Target, an SH3b domain-containing protein from Desulfovibrionaceae: MKRQYKWIVGMVLGIAASGMFSAASAAPITGTVLAGFTGLPLRNCQGTYCGELAKLPFRQPLNILVNDREGWAYVDVAGTGQRGWVCLDNTTQ

Starting binder, a nanobody: QLQLVESGGGLVQAGGSMRLSCAASRNIEFLLMGWHRQAPGKQRELVAKIVLEFTKYADSVKGRFTISRDNTKNTVYLQMNSLKVEDTAVYYCAAADGNSEDYYWGQGTQVTVSS

The site combines a hydrophobic strand surface (target L65, V66, Y74 and W85) with a charged loop (target D68, R69 and E70). Binder F30 in CDR1 and V51, L52 and F54 in CDR2 cover the hydrophobic part. Binder K49 and K56 pair with target E70, while CDR3 reaches target T30 and R69.

All structures and outcomes here are computed predictions, untested by experiment. Mutations are always in the binder, and numbering is sequential along each chain. The baseline is the best design so far.

## Design 1

Problem: What do K to N at position 49 and S to R at position 100 do to binding?

Solution: Predicted binding becomes far weaker. Binder K49 normally forms a salt bridge with target E70 and a hydrogen bond to the target's D68 backbone, while the backbone of binder S100 bonds to target R69. The variant has no reliable pose. Losing the bridge and putting arginine near arginine are both plausible costs.

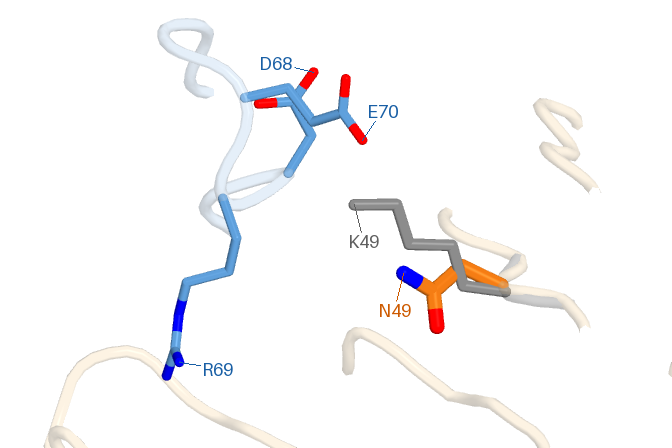
K to N at position 49, overlaid on the earlier pose, with the old side chain gray, the new one orange and target D68, R69 and E70 blue. Dashes in these pictures mark polar contacts in a single prediction; the discussion ignores those that don't recur across predictions.

## Design 2

Problem: What is the expected affinity change for L to F at position 31?

Solution: None to speak of is expected, so the baseline stays. Leucine and phenylalanine alike only graze target V66, although neighboring binder F30 gains contact with target P28. This CDR1 position seems too peripheral for a larger ring to matter.

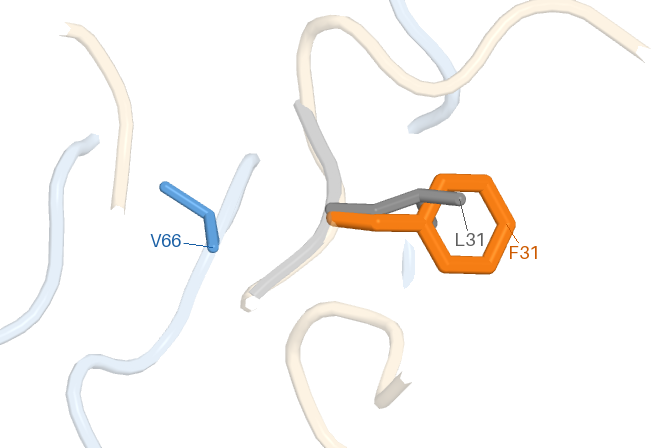
L to F at position 31, beside target V66.

## Design 3

Problem: Would L to H at position 52, G to A at position 98 and Y to N at position 103 loosen the binder's grip?

Solution: Yes, its grip is predicted to loosen. Binder L52 rests on target Y74 and W85 in the baseline, whereas the two CDR3 residues touch the target only lightly. Polar histidine may suit that aromatic surface poorly, but the variant's placement is uncertain and no mutation is isolated.

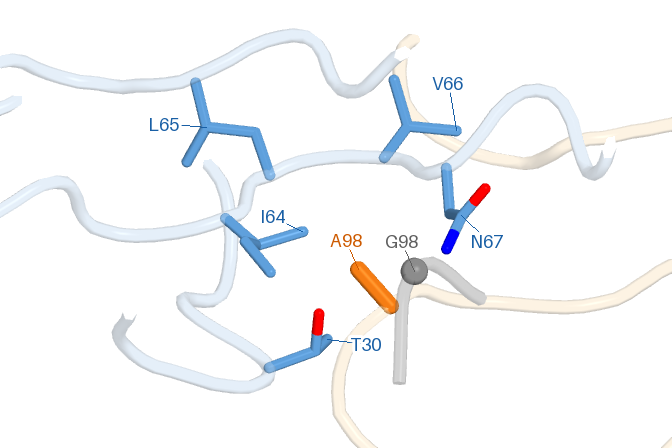
G to A at position 98, overlaid on the earlier pose near target T30 and I64 to N67.

## Design 4

Problem: How do Y to Q at position 57 and D to G at position 102 affect binding?

Solution: Predicted binding becomes stronger, and both mutations enter the baseline. Position 57 has no lasting target contact before or after, and position 102 only brushes target R69 either way. These contacts do not explain the gain.

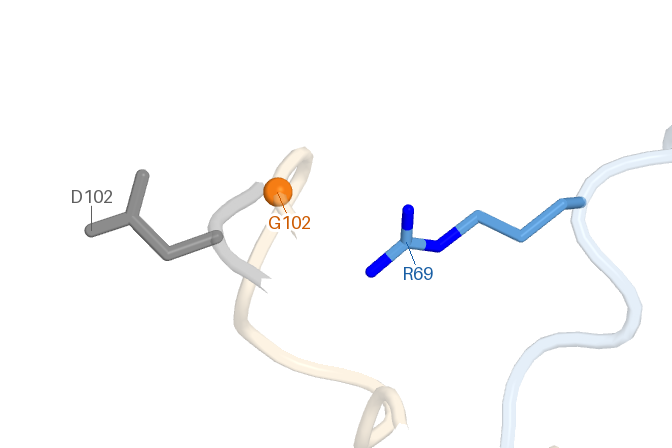
D to G at position 102, beside target R69.

## Design 5

Problem: What affinity change is expected from T to I at position 55 with S to D at position 100?

Solution: A large predicted decrease. Unlike threonine, which has no stable contact, binder I55 forms a backbone hydrogen bond with target I8 and lies against target G10. Binder D100 turns a faint contact with target R69 into a salt bridge, and binder F30 gains target V66. These additions look favorable and leave the loss unexplained.

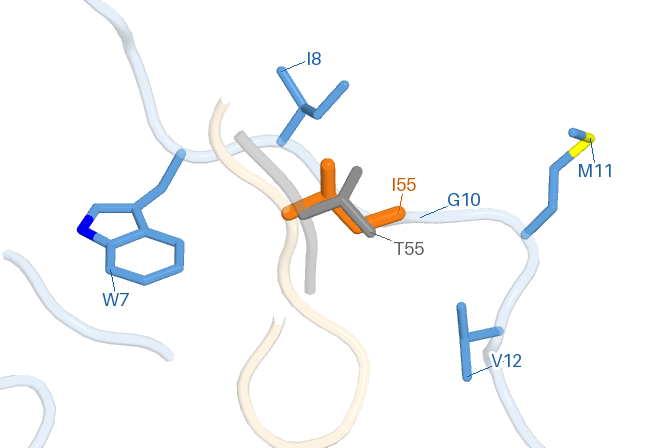
T to I at position 55 near target W7, I8 and G10 to V12, with the old binder overlaid on the new pose.

## Design 6

Problem: With only T to I at position 55, would the binder lose grip?

Solution: Yes, the modelled grip loosens, though less than in design 5. Binder I55 again engages target I8 and G10, and binder E53 pairs its backbone with that of target G10. Holding this N-terminal target loop in place may cost more than the new bonds repay in this baseline.

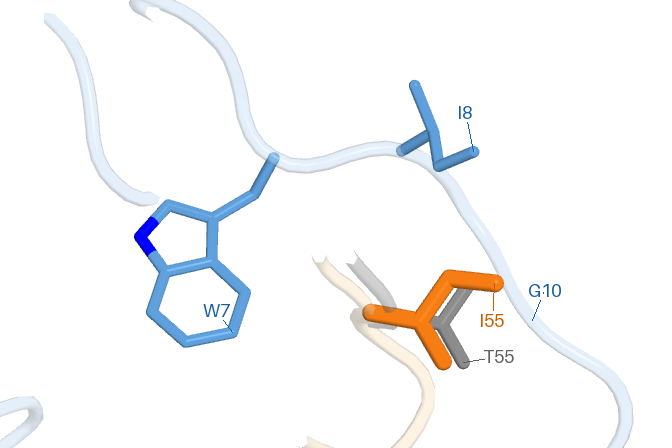
T to I at position 55 near target W7, I8 and G10, with the old binder overlaid on the new pose.

## Design 7

Problem: What happens to binding with L to I at position 31, K to F at position 56 and S to L at position 100?

Solution: Computed binding becomes far weaker, and no dependable pose emerges. Binder L31 and S100 make only glancing contacts in the baseline, but K56 lies against target E70 and pairs with its charge. Phenylalanine cannot form that salt bridge, making it the likeliest suspect.

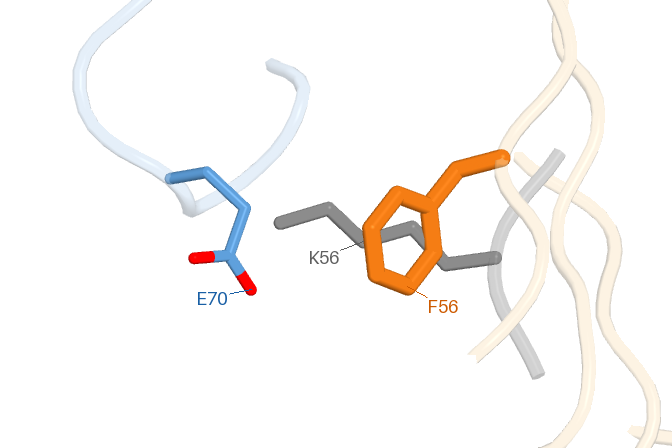
K to F at position 56, beside target E70.

## Design 8

Problem: How is affinity expected to change with D to N at position 97?

Solution: Hardly at all in the prediction, and the baseline stays. Binder N97 keeps the contact with target T30 but drops a backbone hydrogen bond to target R69, while binder K49 gains packing against target E70. The negative charge at this CDR3 position appears dispensable.

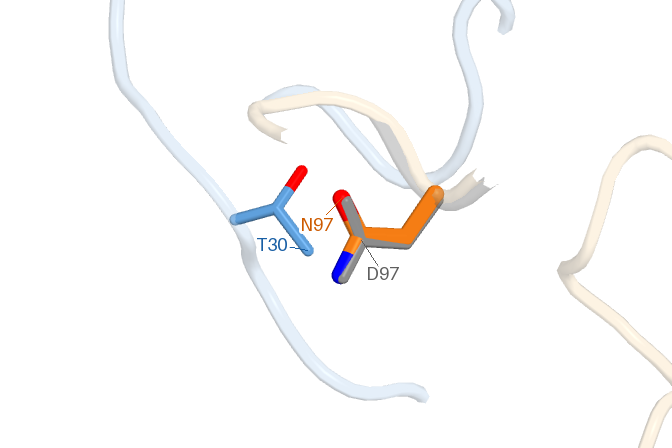
D to N at position 97 near target T30, with the old binder overlaid on the new pose.

## Design 9

Problem: If S to D at position 100 were made alone, would the binder lose grip?

Solution: No, its predicted grip stays about the same, and serine is retained. Aspartate forms a salt bridge with target R69, which serine merely skims, and binder K49 again settles against target E70. The attraction may only just repay the cost of stripping water from both charges.

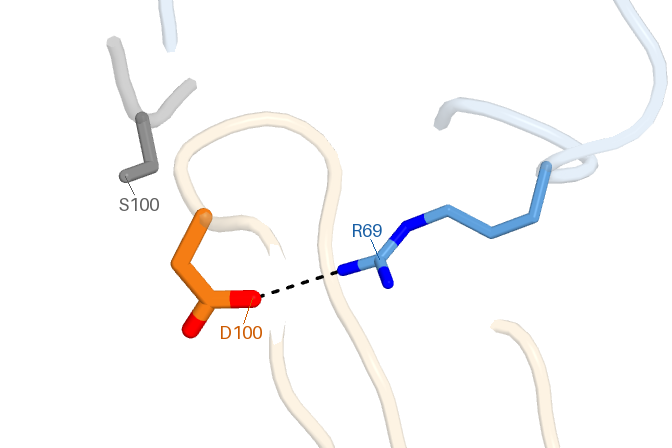
S to D at position 100, beside target R69.

## Design 10

Problem: What consequence does V to T at position 51 have for binding?

Solution: Predicted binding becomes far weaker. Binder V51 sits against target V66 and W85, and with threonine the complex cannot be placed reliably. Threonine has nearly valine's shape but swaps a methyl for a hydroxyl, suggesting that this hydrophobic patch tolerates a buried polar group poorly.

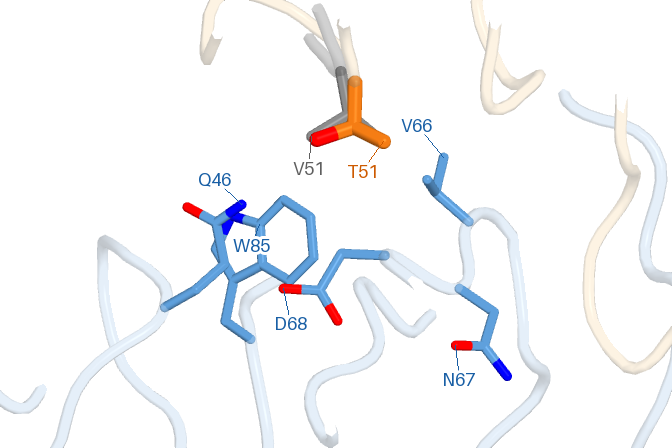
V to T at position 51, among target Q46, V66, N67, D68 and W85.

## Design 11

Problem: What is the expected affinity change for V to M at position 51, F to T at position 54 and K to R at position 56?

Solution: A large decrease is predicted, with no convincing pose. Methionine may crowd target V66 and W85, threonine probably cannot cover target C45, Q46 and W85 as phenylalanine does, and arginine offers target E70 the same charge in a different shape. Their effects cannot be separated.

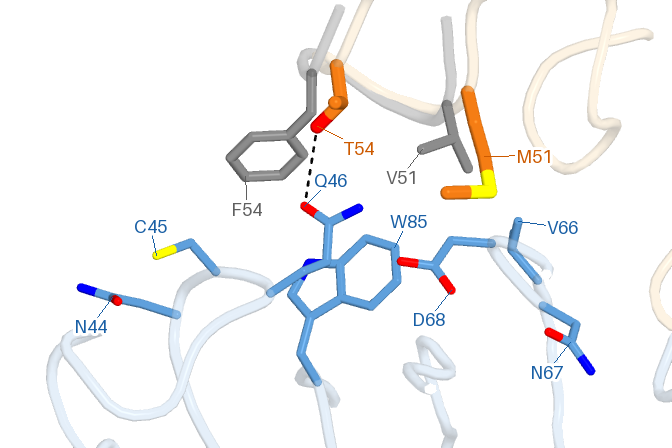
V to M at position 51 and F to T at position 54, near target C45, Q46, V66 and W85.

## Design 12

Problem: Would K to H at position 56 cost the binder some grip?

Solution: Yes, its grip is expected to loosen. Lysine's packing and salt bridge with target E70 disappear, and histidine finds no lasting contact. Being shorter and mostly uncharged at neutral pH, it probably lacks both the reach and the charge this position needs.

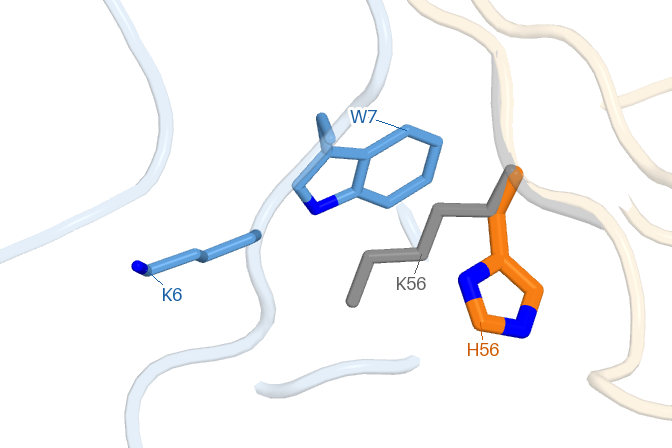
K to H at position 56 near target K6 and W7, with the old binder overlaid on the new pose.

## Design 13

Problem: How does binding respond to F to Y at position 30 and V to E at position 51?

Solution: Modelled binding becomes far weaker, and the pose is unresolved. In the baseline, binder F30 covers target A27, L65 and Y74, and binder V51 covers target V66 and W85. Burying a charge at position 51 would echo the polarity problem inferred in design 10, though tyrosine's hydroxyl may also contribute.

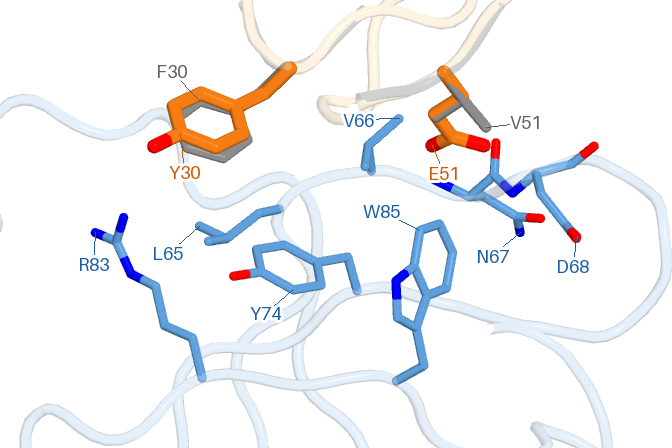
V to E at position 51 and F to Y at position 30, overlaid on the earlier pose near target L65, V66, Y74 and W85.

## Design 14

Problem: What affinity change is expected from D to N at position 97, N to D at position 99 and S to D at position 100?

Solution: Essentially none is predicted, so the baseline stays. Binder N97 keeps target T30 but loses its backbone bond to target R69, and binder D99 only grazes both. Binder D100 bridges to target R69, and binder K49 gains packing on target E70. This stretch of CDR3 seems tolerant of rearranged negative charge.

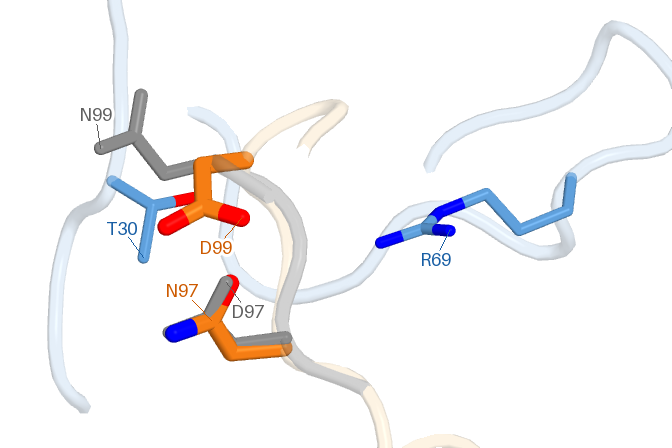
D to N at position 97 and N to D at position 99, near target T30 and R69.

## Design 15

Problem: With E to R at position 53 and N to D at position 99, would the binder lose grip?

Solution: Yes, its predicted grip loosens greatly, leaving no trustworthy pose. Binder E53 has no stable target contact and N99 only brushes target T30, so contacts offer little explanation. Because design 14 tolerates aspartate at 99, suspicion falls on the charge reversal in CDR2, without proof.

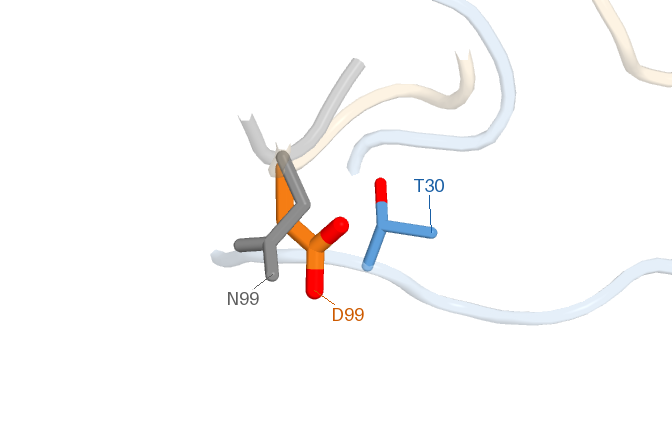
N to D at position 99, beside target T30.

## Design 16

Problem: What does G to N at position 98 do to binding?

Solution: Predicted binding becomes stronger, and the mutation joins the baseline. Glycine lightly touches target T30 and I64 to N67, whereas asparagine lightly touches target I29 and T30. The pose shifts: binder L32 gains target D68, and binder K56 loses its packing on target E70. The benefit probably comes from reseating the binder, since asparagine itself touches so little.

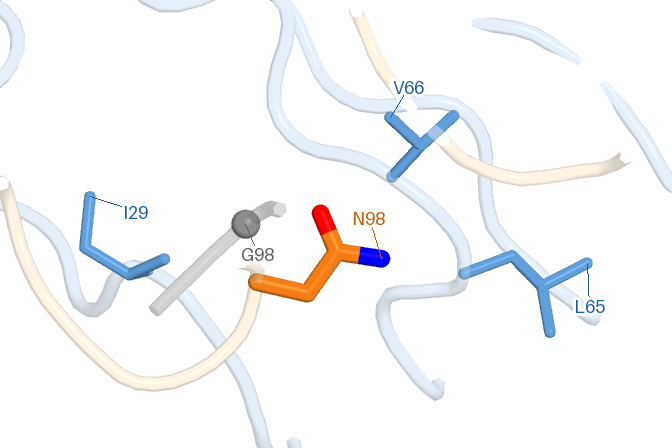
G to N at position 98 near target I29, L65 and V66, with the old binder overlaid on the new pose.

## Design 17

Problem: What is the expected affinity change for L to M at position 32 with V to I at position 51?

Solution: A large predicted decrease, with no settled pose. In the baseline, binder L32 contacts target W7, D68 and R69, and binder V51 contacts target V66 and W85. Both replacements remain hydrophobic, so exact size and shape seem to matter at one or both positions.

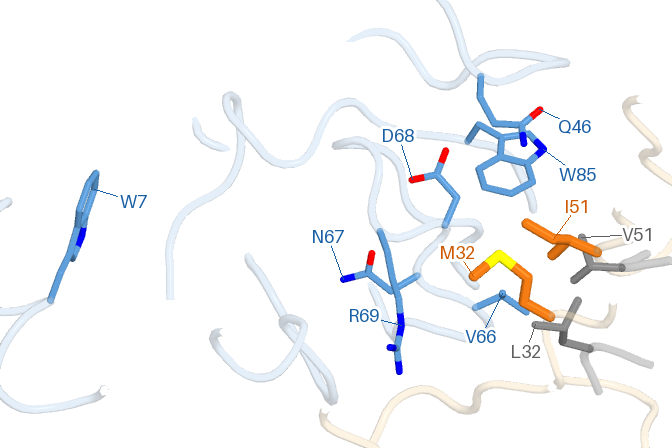
V to I at position 51 and L to M at position 32, near target W7, V66, D68, R69 and W85.

## Design 18

Problem: Would T to I at position 55, D to N at position 97 and S to D at position 100 loosen the grip?

Solution: No, the predicted grip tightens, and all three enter the baseline. Positions 97 and 100 keep their backbone bonds to target R69. Where threonine only skims target K2, binder I55 pairs backbones with target I8 and rests on target I8 and G10. The pose shifts, adding a backbone bond from binder E53 to target G10, and packing of binder F54 on target W7 and binder F30 on target A27.

Singly, these mutations are neutral or harmful on the earlier baseline. The combination, or the presence of binder N98, may make engaging the target's N-terminal loop worthwhile.

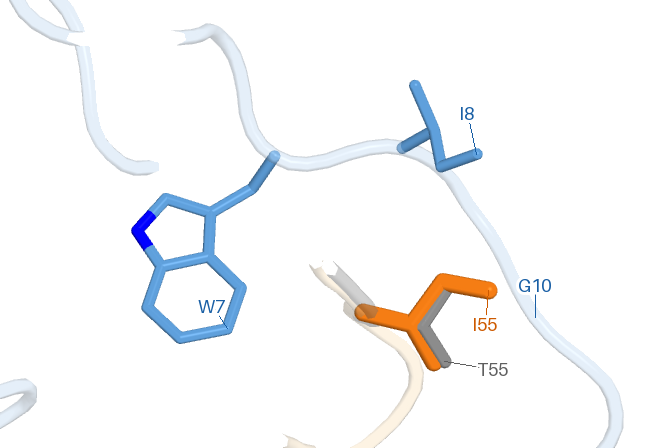
T to I at position 55 near target W7, I8 and G10, with the old binder overlaid on the new pose.

## Design 19

Problem: How do L to D at position 32, E to I at position 53 and K to G at position 56 affect binding?

Solution: Computed binding becomes far weaker, with no reliable placement. Binder K56 now lies along target Y5, K6 and W7 and bridges to target E70, and glycine removes that whole side chain. Aspartate at 32 may repel target D68, and isoleucine at 53 may disturb the backbone bond with target G10. Any of these could contribute.

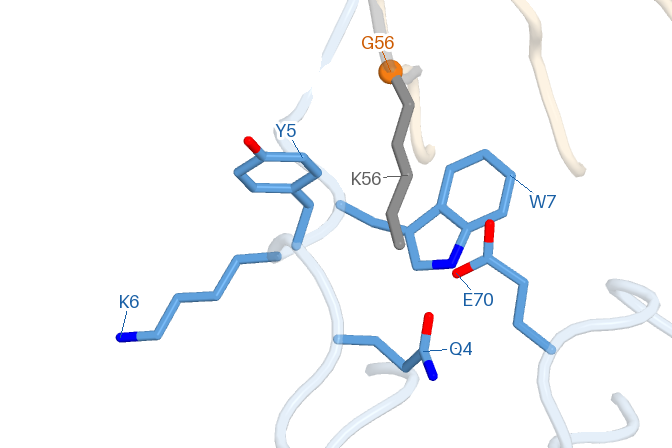
K to G at position 56, overlaid on the earlier pose near target Q4 to W7 and E70.

## What this target wants

The best is design 18, predicted to bind far better than the start. It carries the new residues I55, Q57, N97, N98, D100 and G102.

Final sequence: QLQLVESGGGLVQAGGSMRLSCAASRNIEFLLMGWHRQAPGKQRELVAKIVLEFIKQADSVKGRFTISRDNTKNTVYLQMNSLKVEDTAVYYCAAANNNDEGYYWGQGTQVTVSS

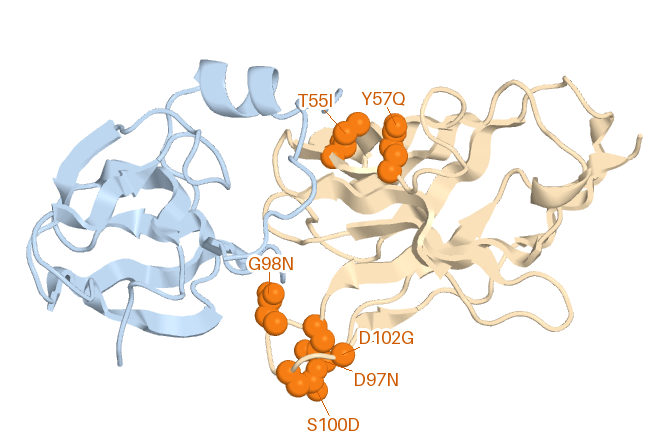
The final complex, with the target pale blue, the binder pale orange and side chains that differ from the start as orange spheres.

The predictions favor a closely fitted hydrophobic center: binder F30 on target L65 and Y74, and binder V51, L52 and F54 around target W85. Position 51 appears to need a small, nonpolar side chain. Beside this center, they favor binder L32 against target D68 and R69, and lysines at 49 and 56 to pair with target E70.

At the edges, the final model relies heavily on backbone hydrogen bonds. CDR3 holds target R69 this way, while binder E53, I55 and framework residues R69 and N71 bond along the target's I8 to L13 stretch. Asparagine is favored over glycine at 98, but isoleucine at 55 is favored only in the final combination.

The predictions argue against polarity at 51 and against replacing the lysine at 56. Less directly, they discourage reshaping the other hydrophobic contacts or putting arginine at 53 or 100. An extra salt bridge or hydrogen bond does not by itself promise stronger predicted binding.